# Mutating a minibinder against a Tubby C-terminal domain-containing protein

The target was a Tubby C-terminal domain-containing protein: MEFGYFKKPVMKKTTKCIPVFNNEDIKIGLIQRFYKNKAERIFDHILDEFFVNVEVMDANSNTIVKATENISLKSMYRSSWIIDCKDKGRLVLEDRTKIKTNPMMKLIINNDIYYLKKDFADKRVRLEDSNQIIAEITYDKILPPATVSIEKKHSDLSVHLIACLYYIFMLRE

The starting binder was: DDDDDDDSAAKRILYKMITYSSLDDIAKQIIYDNGFDDGGGNDDAREFLDQVDEMKPILFARLIVDIHRYLNQ

Folding the sequences together gives this model.
Amino acid sequence: MEFGYFKKPVMKKTTKCIPVFNNEDIKIGLIQRFYKNKAERIFDHILDEFFVNVEVMDANSNTIVKATENISLKSMYRSSWIIDCKDKGRLVLEDRTKIKTNPMMKLIINNDIYYLKKDFADKRVRLEDSNQIIAEITYDKILPPATVSIEKKHSDLSVHLIACLYYIFMLRE
Amino acid sequence: DDDDDDDSAAKRILYKMITYSSLDDIAKQIIYDNGFDDGGGNDDAREFLDQVDEMKPILFARLIVDIHRYLNQ
């Protein structure tokens, strides 16, 4: 079982690096939202909530997960991200939310499918494979300063990747 | 995030429609205000306009999604 936590950002648009810690309070990485260029940043300000890109670095500040929002005419009705993951290659995350109170995203790794979802009256976000919960993410309080906690059960998906997925989920919520 | 969700959603869609229809003018104003035509600014202005052009399909797709969700809420 692995554990990770980081402070929830106060400002949704912040690009400050946020340290990620393990259950021994040792820094295991950094997470941040980013913009690909000036135009993306300016128009996110004008249009609000338009562009979500997230990267996660290891303890040595090397990028190990990088998610960028993908433009796809095929998927005009749902958001998607291309995720370059050092240990897993190129992944795809798709927003598959049907009902706003029950947000859901689908993660595809080669032939494996995972779901990141939250139920109506439950503050926990679950990452599930085909049959079981492999990680749970929650927070301690609604108002800042709030702490996001990631509890990874049995899985070969890193805490860093799970943090990236939740950060995207949180920004889109 | 506000308390008047239906009215706010319609106003936000309208604001996006106006912004998208004016993207070229907004981009030109940003170039003018930031002095991209000064010194080595030729490449910077062109690069910015290219970035805006790359974003247009994204902006249009997001607007369509917003309209679809509003009409089907």

Every structure and outcome here was a prediction from computer-modelled interfaces, and none was measured.

## Round 1: L59→I/R62→K/H68→Y

L59→I/R62→K/H68→Y scored below the starting design, our first reference, meaning the best design so far. In the binder's second helix, L59 had rested against target L47, F50 and F51, while R62 had hydrogen-bonded to the target's F50 backbone and formed a salt bridge with E69. The variant could not be placed reliably, and no single mutation could be blamed.

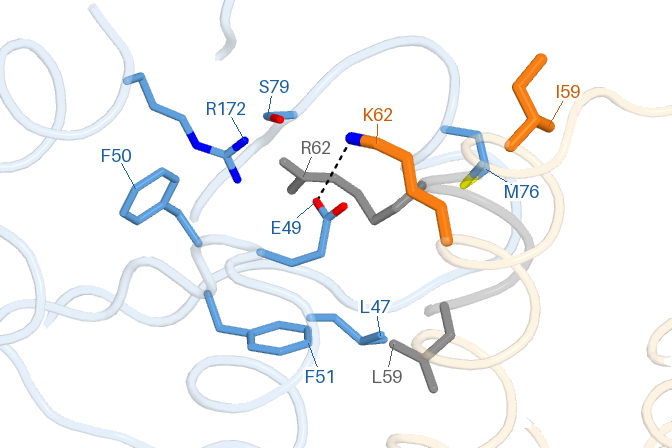
R62→K and L59→I near target L47, F50 and F51, with old side chains gray, new ones orange and target residues blue. Only one of the repeated predictions is pictured each time, with dashes for its possible hydrogen bonds; the text goes by what most predictions agree on, which may be fewer bonds.

## Round 2: L23→N/I26→V

L23→N/I26→V also scored below the reference. Both original residues, in the first helix, had leaned on target F43. Making one polar and shortening the other probably left that ring poorly covered, though the variant's placement was uncertain.

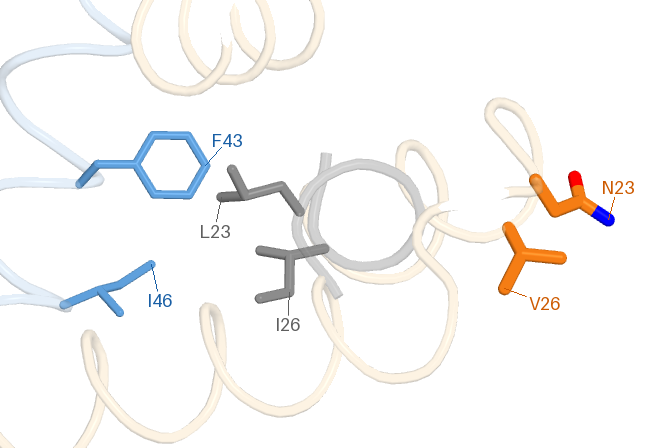
L23→N and I26→V overlaid on the reference pose, near target F43 and I46.

## Round 3: Y15→S

Y15→S scored about level with the reference, which stayed. The first-helix tyrosine had touched target I46 and hydrogen-bonded to its backbone, whereas serine made no lasting contact. Binder R62 picked up target F51. Apparently the tyrosine's contacts were dispensable.

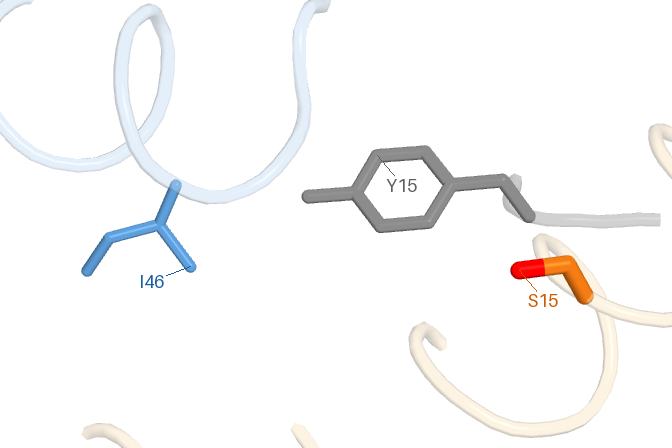
Y15→S beside target I46.

## Round 4: H68→Y

On its own, H68→Y scored below the reference and left the binding mode unresolved. This second-helix histidine had no consistent partner on the target, so the contacts offered no explanation. The same mutation may have contributed in round 1.

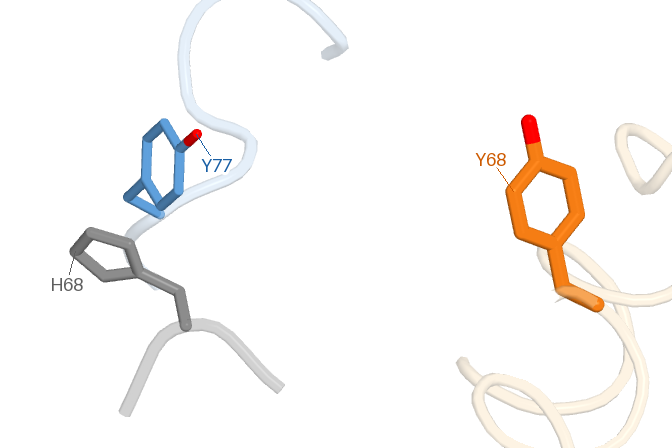
H68→Y overlaid on the reference pose, near target Y77.

## Round 5: I30→K/M55→L/V65→R

I30→K/M55→L/V65→R scored above the reference and replaced it. In the first helix, K30 kept isoleucine's contact with target I42 and added I46. In the second, L55 took over methionine's site against target A39, E40, F43 and F51. R65 stayed on target Y77 and added a hydrogen bond to S79, despite approaching the positive R172. Binder F36 also reached target K38. The credit belonged to the combination.

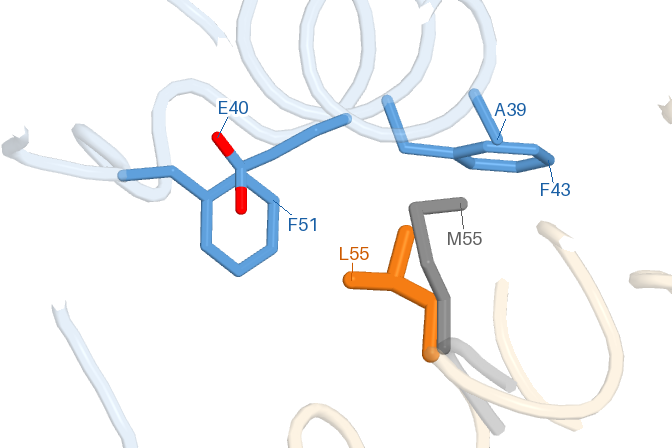
M55→L among target A39, E40, F43 and F51.

## Round 6: R12→K/L59→P/R62→Y

R12→K/L59→P/R62→Y scored far below the new reference. Binder R12, in the first helix, had formed a salt bridge with target D48, and R62 with E49 and E69. Tyrosine cannot supply that charge, and proline in place of the well-packed L59 probably disrupted the second helix. No dependable complex emerged.

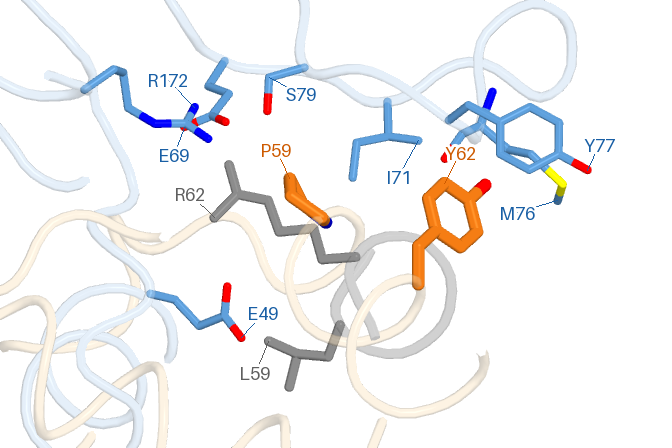
R62→Y and L59→P overlaid on the reference pose, near target E49, E69 and I71.

## Round 7: L55→H

The single mutation L55→H scored far below the reference, with no trustworthy placement. Leucine had nestled against target A39, E40, F43 and F51. A rigid, polar ring was presumably a poor match for this largely hydrophobic site.

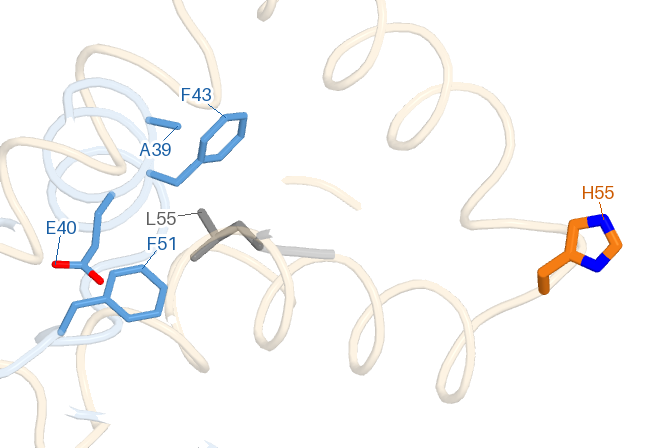
L55→H overlaid on the reference pose, among target A39, E40, F43 and F51.

## Round 8: A61→L

A61→L scored above the reference and was carried forward. In the second helix, alanine had reached only target I71, while leucine extended to L73 as well. Covering more hydrophobic surface likely explained the gain, even though binder K30 lost touch with target I46. Binder R65 also no longer sat close to target R172.

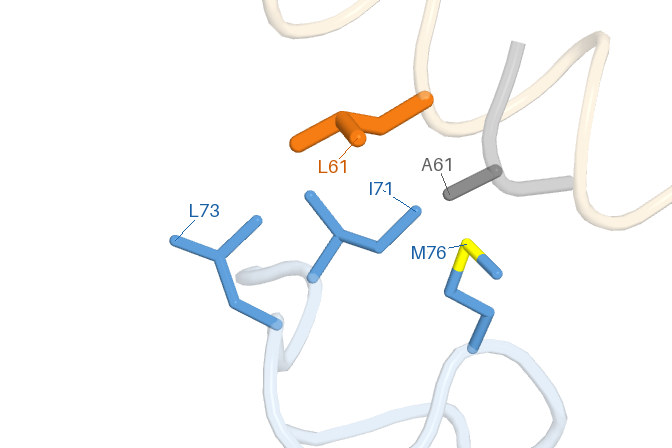
A61→L beside target I71, L73 and M76.

## Round 9: D1→N/R65→Q

D1→N/R65→Q roughly tied with the reference and was not kept. The binder's first residue went from grazing target K12 and E173 to having no regular contact. Glutamine traded arginine's contact with target Y77 for packing and a backbone hydrogen bond at M76, suggesting that position 65 did not need a charge.

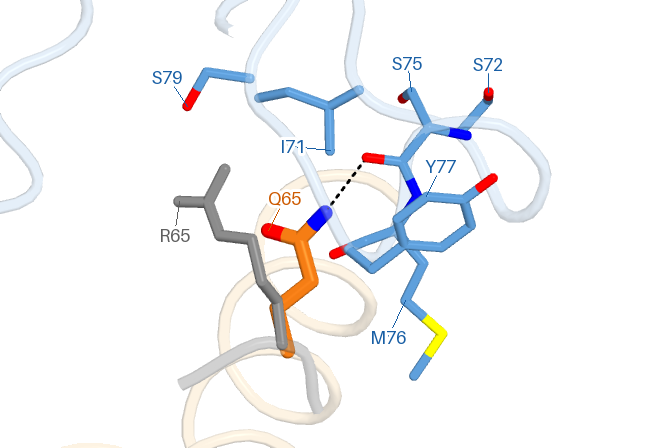
R65→Q near target M76, Y77 and S79.

## Round 10: L55→I

With L55→I, the design scored far below the reference and lacked a credible binding mode. Leucine had fitted against target A39, F43 and F51. Isoleucine is the same size and similarly hydrophobic but branches next to the backbone, so shape seemed to matter here.

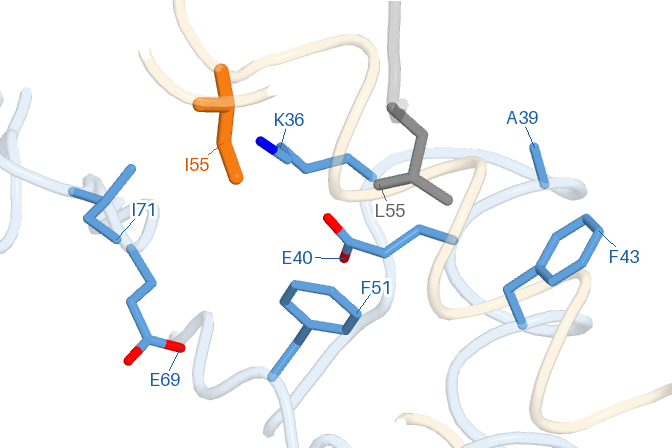
L55→I overlaid on the reference pose, near target A39, F43 and F51.

## Round 11: I26→Y/R62→N

I26→Y/R62→N scored far below the reference. Tyrosine may have been too bulky where I26 had met target F43, and short, neutral asparagine could not reproduce R62's salt bridges to target E49 and E69. With the placement uncertain, either explanation remained possible.

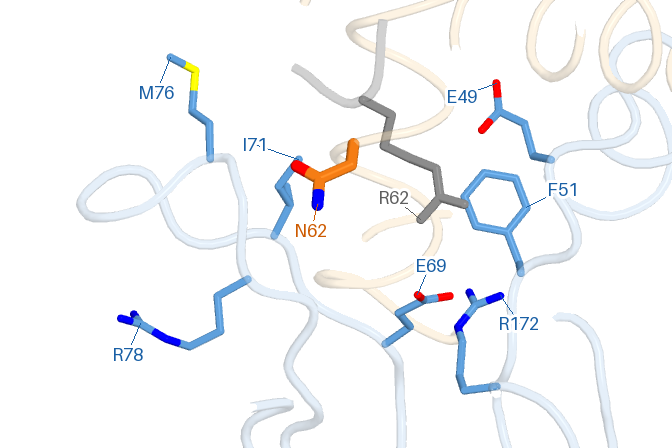
R62→N overlaid on the reference pose, near target E49, F51, E69 and I71.

## Round 12: F48→L/R65→K/H68→A

F48→L/R65→K/H68→A also scored far below the reference, and its position on the target was unclear. In the second helix, F48 had covered target K38, A39 and I42, and R65 had lain against Y77. Losing the broad phenyl ring was a plausible cause, but it was never tested alone.

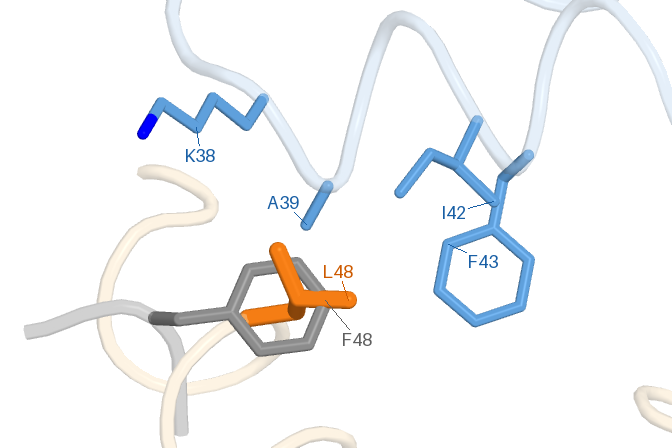
F48→L beside target K38, A39, I42 and F43.

## Round 13: Q51→M

Q51→M was enough to score far below the reference, leaving no reliable complex. This second-helix glutamine had touched target N37 and hydrogen-bonded to the backbone of K38 and A39. Backbone groups at the start of a helix often need a polar partner, and methionine probably could not stand in.

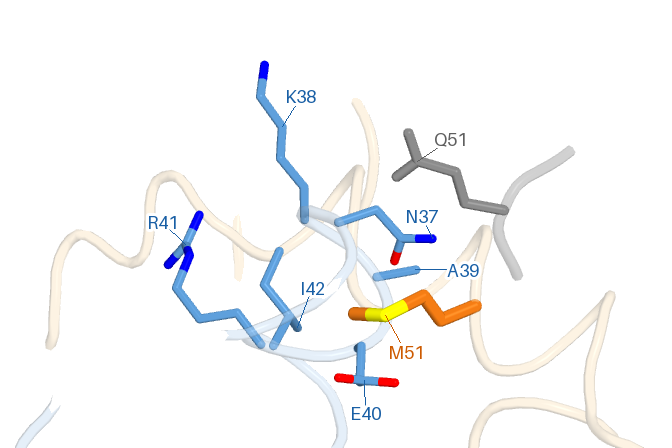
Q51→M overlaid on the reference pose, near target N37, K38 and A39.

## Round 14: K16→N/T19→F

The first-helix pair K16→N/T19→F scored far below the reference. K16 had formed a salt bridge with target E49, and T19 had sat against L47. The lost charge or crowding by phenylalanine might have been responsible, but the modelled complex was too uncertain to tell.

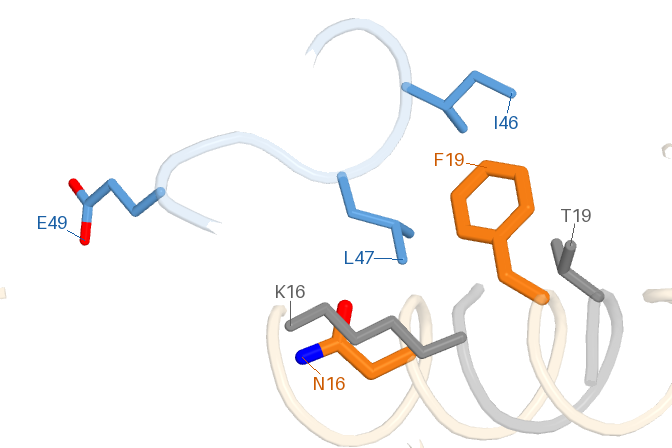
T19→F and K16→N near target I46, L47 and E49.

## Round 15: L55→N

L55→N scored far below the reference, again without a convincing placement. A small polar amide replaced the leucine lying against target A39, F43 and F51. Like histidine, it probably suited those aromatic neighbours poorly.

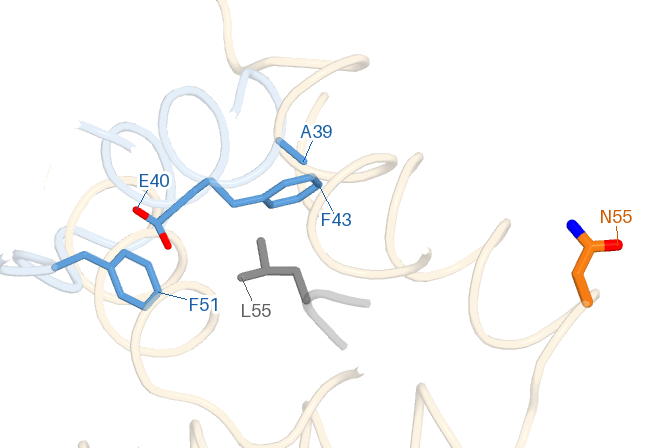
L55→N overlaid on the reference pose, among target A39, E40, F43 and F51.

## Round 16: R12→K/A27→V/R62→M

R12→K/A27→V/R62→M scored far below the reference. In the first helix, V27 met target F43 more fully than alanine had, but K12 only brushed L47 and D48, losing arginine's backbone hydrogen bonds and salt bridge. M62 still lay against target E49, F51 and I71, without the salt bridges or backbone hydrogen bond. Packing apparently could not replace these polar links, although binder F48, V52 and L59 lost contacts too.

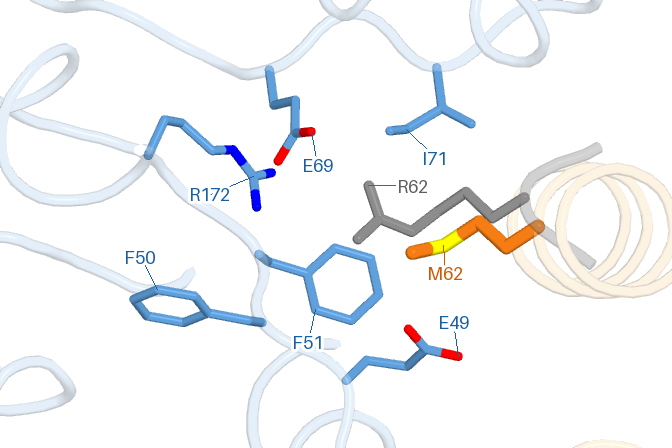
R62→M near target E49, F51, E69 and I71.

## Round 17: I18→S/K30→I

I18→S/K30→I scored above the reference and took its place. Position 18, in the first helix, had no persistent target contact before or after. The restored I30 touched target F43 as well as I42, while binder V52 let go of F43. Isoleucine plausibly suited this hydrophobic patch better than lysine, though serine's share was unknown.

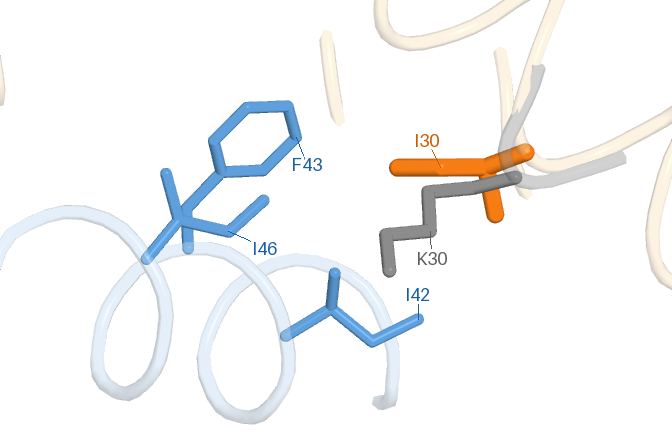
K30→I beside target I42, F43 and I46.

## Round 18: L61→I/R62→Q

L61→I/R62→Q scored far below the reference. I61 kept target I71 and L73 and added S72. Q62 retained arginine's packing but lost the E49 backbone hydrogen bond and the salt bridges to target E49 and E69, while binder I64 slipped off target Y77. As in round 16, the lost polar links were a likely cause, but were not isolated.

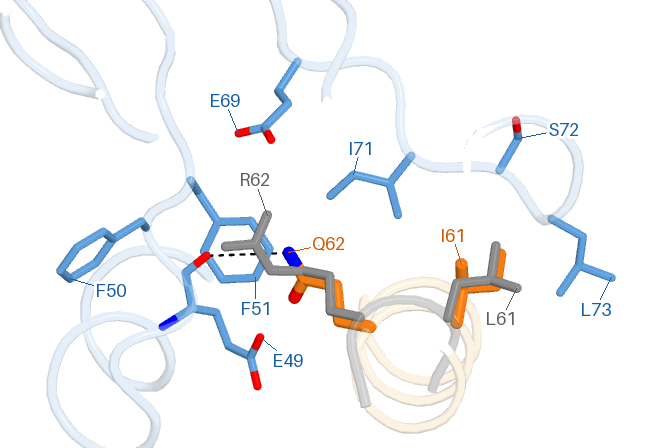
R62→Q and L61→I near target E49, E69, I71 and L73.

## The final design

The best design came from round 17. It carried I18→S/M55→L/A61→L/V65→R and scored far above the start, with a confidently predicted interface.

Its sequence was: DDDDDDDSAAKRILYKMSTYSSLDDIAKQIIYDNGFDDGGGNDDAREFLDQVDELKPILFLRLIRDIHRYLNQ

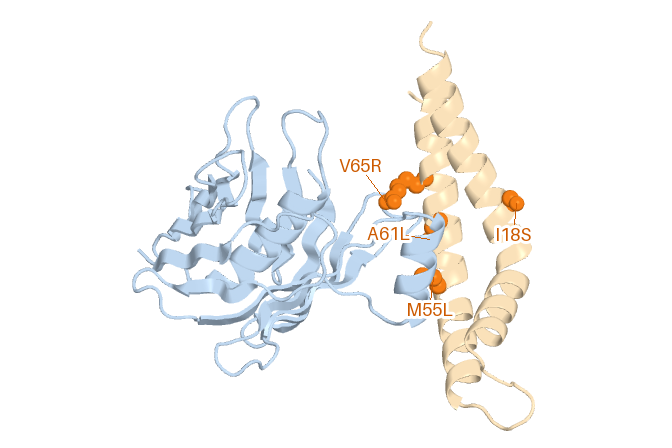
The final complex, with the target pale blue, the binder pale orange and side chains that differ from the start as orange spheres.

## What this target wanted

The predictions favored hydrophobic cover for the target's I42, F43, L47 and F51, supplied by binder L23, I26, I30, F48, L55 and L59. Shape appeared critical at binder position 55, which accommodated leucine or methionine but not isoleucine, histidine or asparagine. At position 61, leucine reaching target I71 and L73 was preferred to alanine.

Around that core, the models favored polar anchors: binder Q51 on the target's K38 and A39 backbone, and R62 with target E49 and E69. Every variant lacking R62 scored lower, although each carried other mutations. Binder R12 and K16, facing target D48 and E49, looked worth keeping on similarly indirect evidence.

Binder positions 15 and 65 seemed more forgiving. The predictions argued against methionine at 51, tyrosine at 68, and giving up charged or hydrogen-bonding side chains at the anchors for packing alone.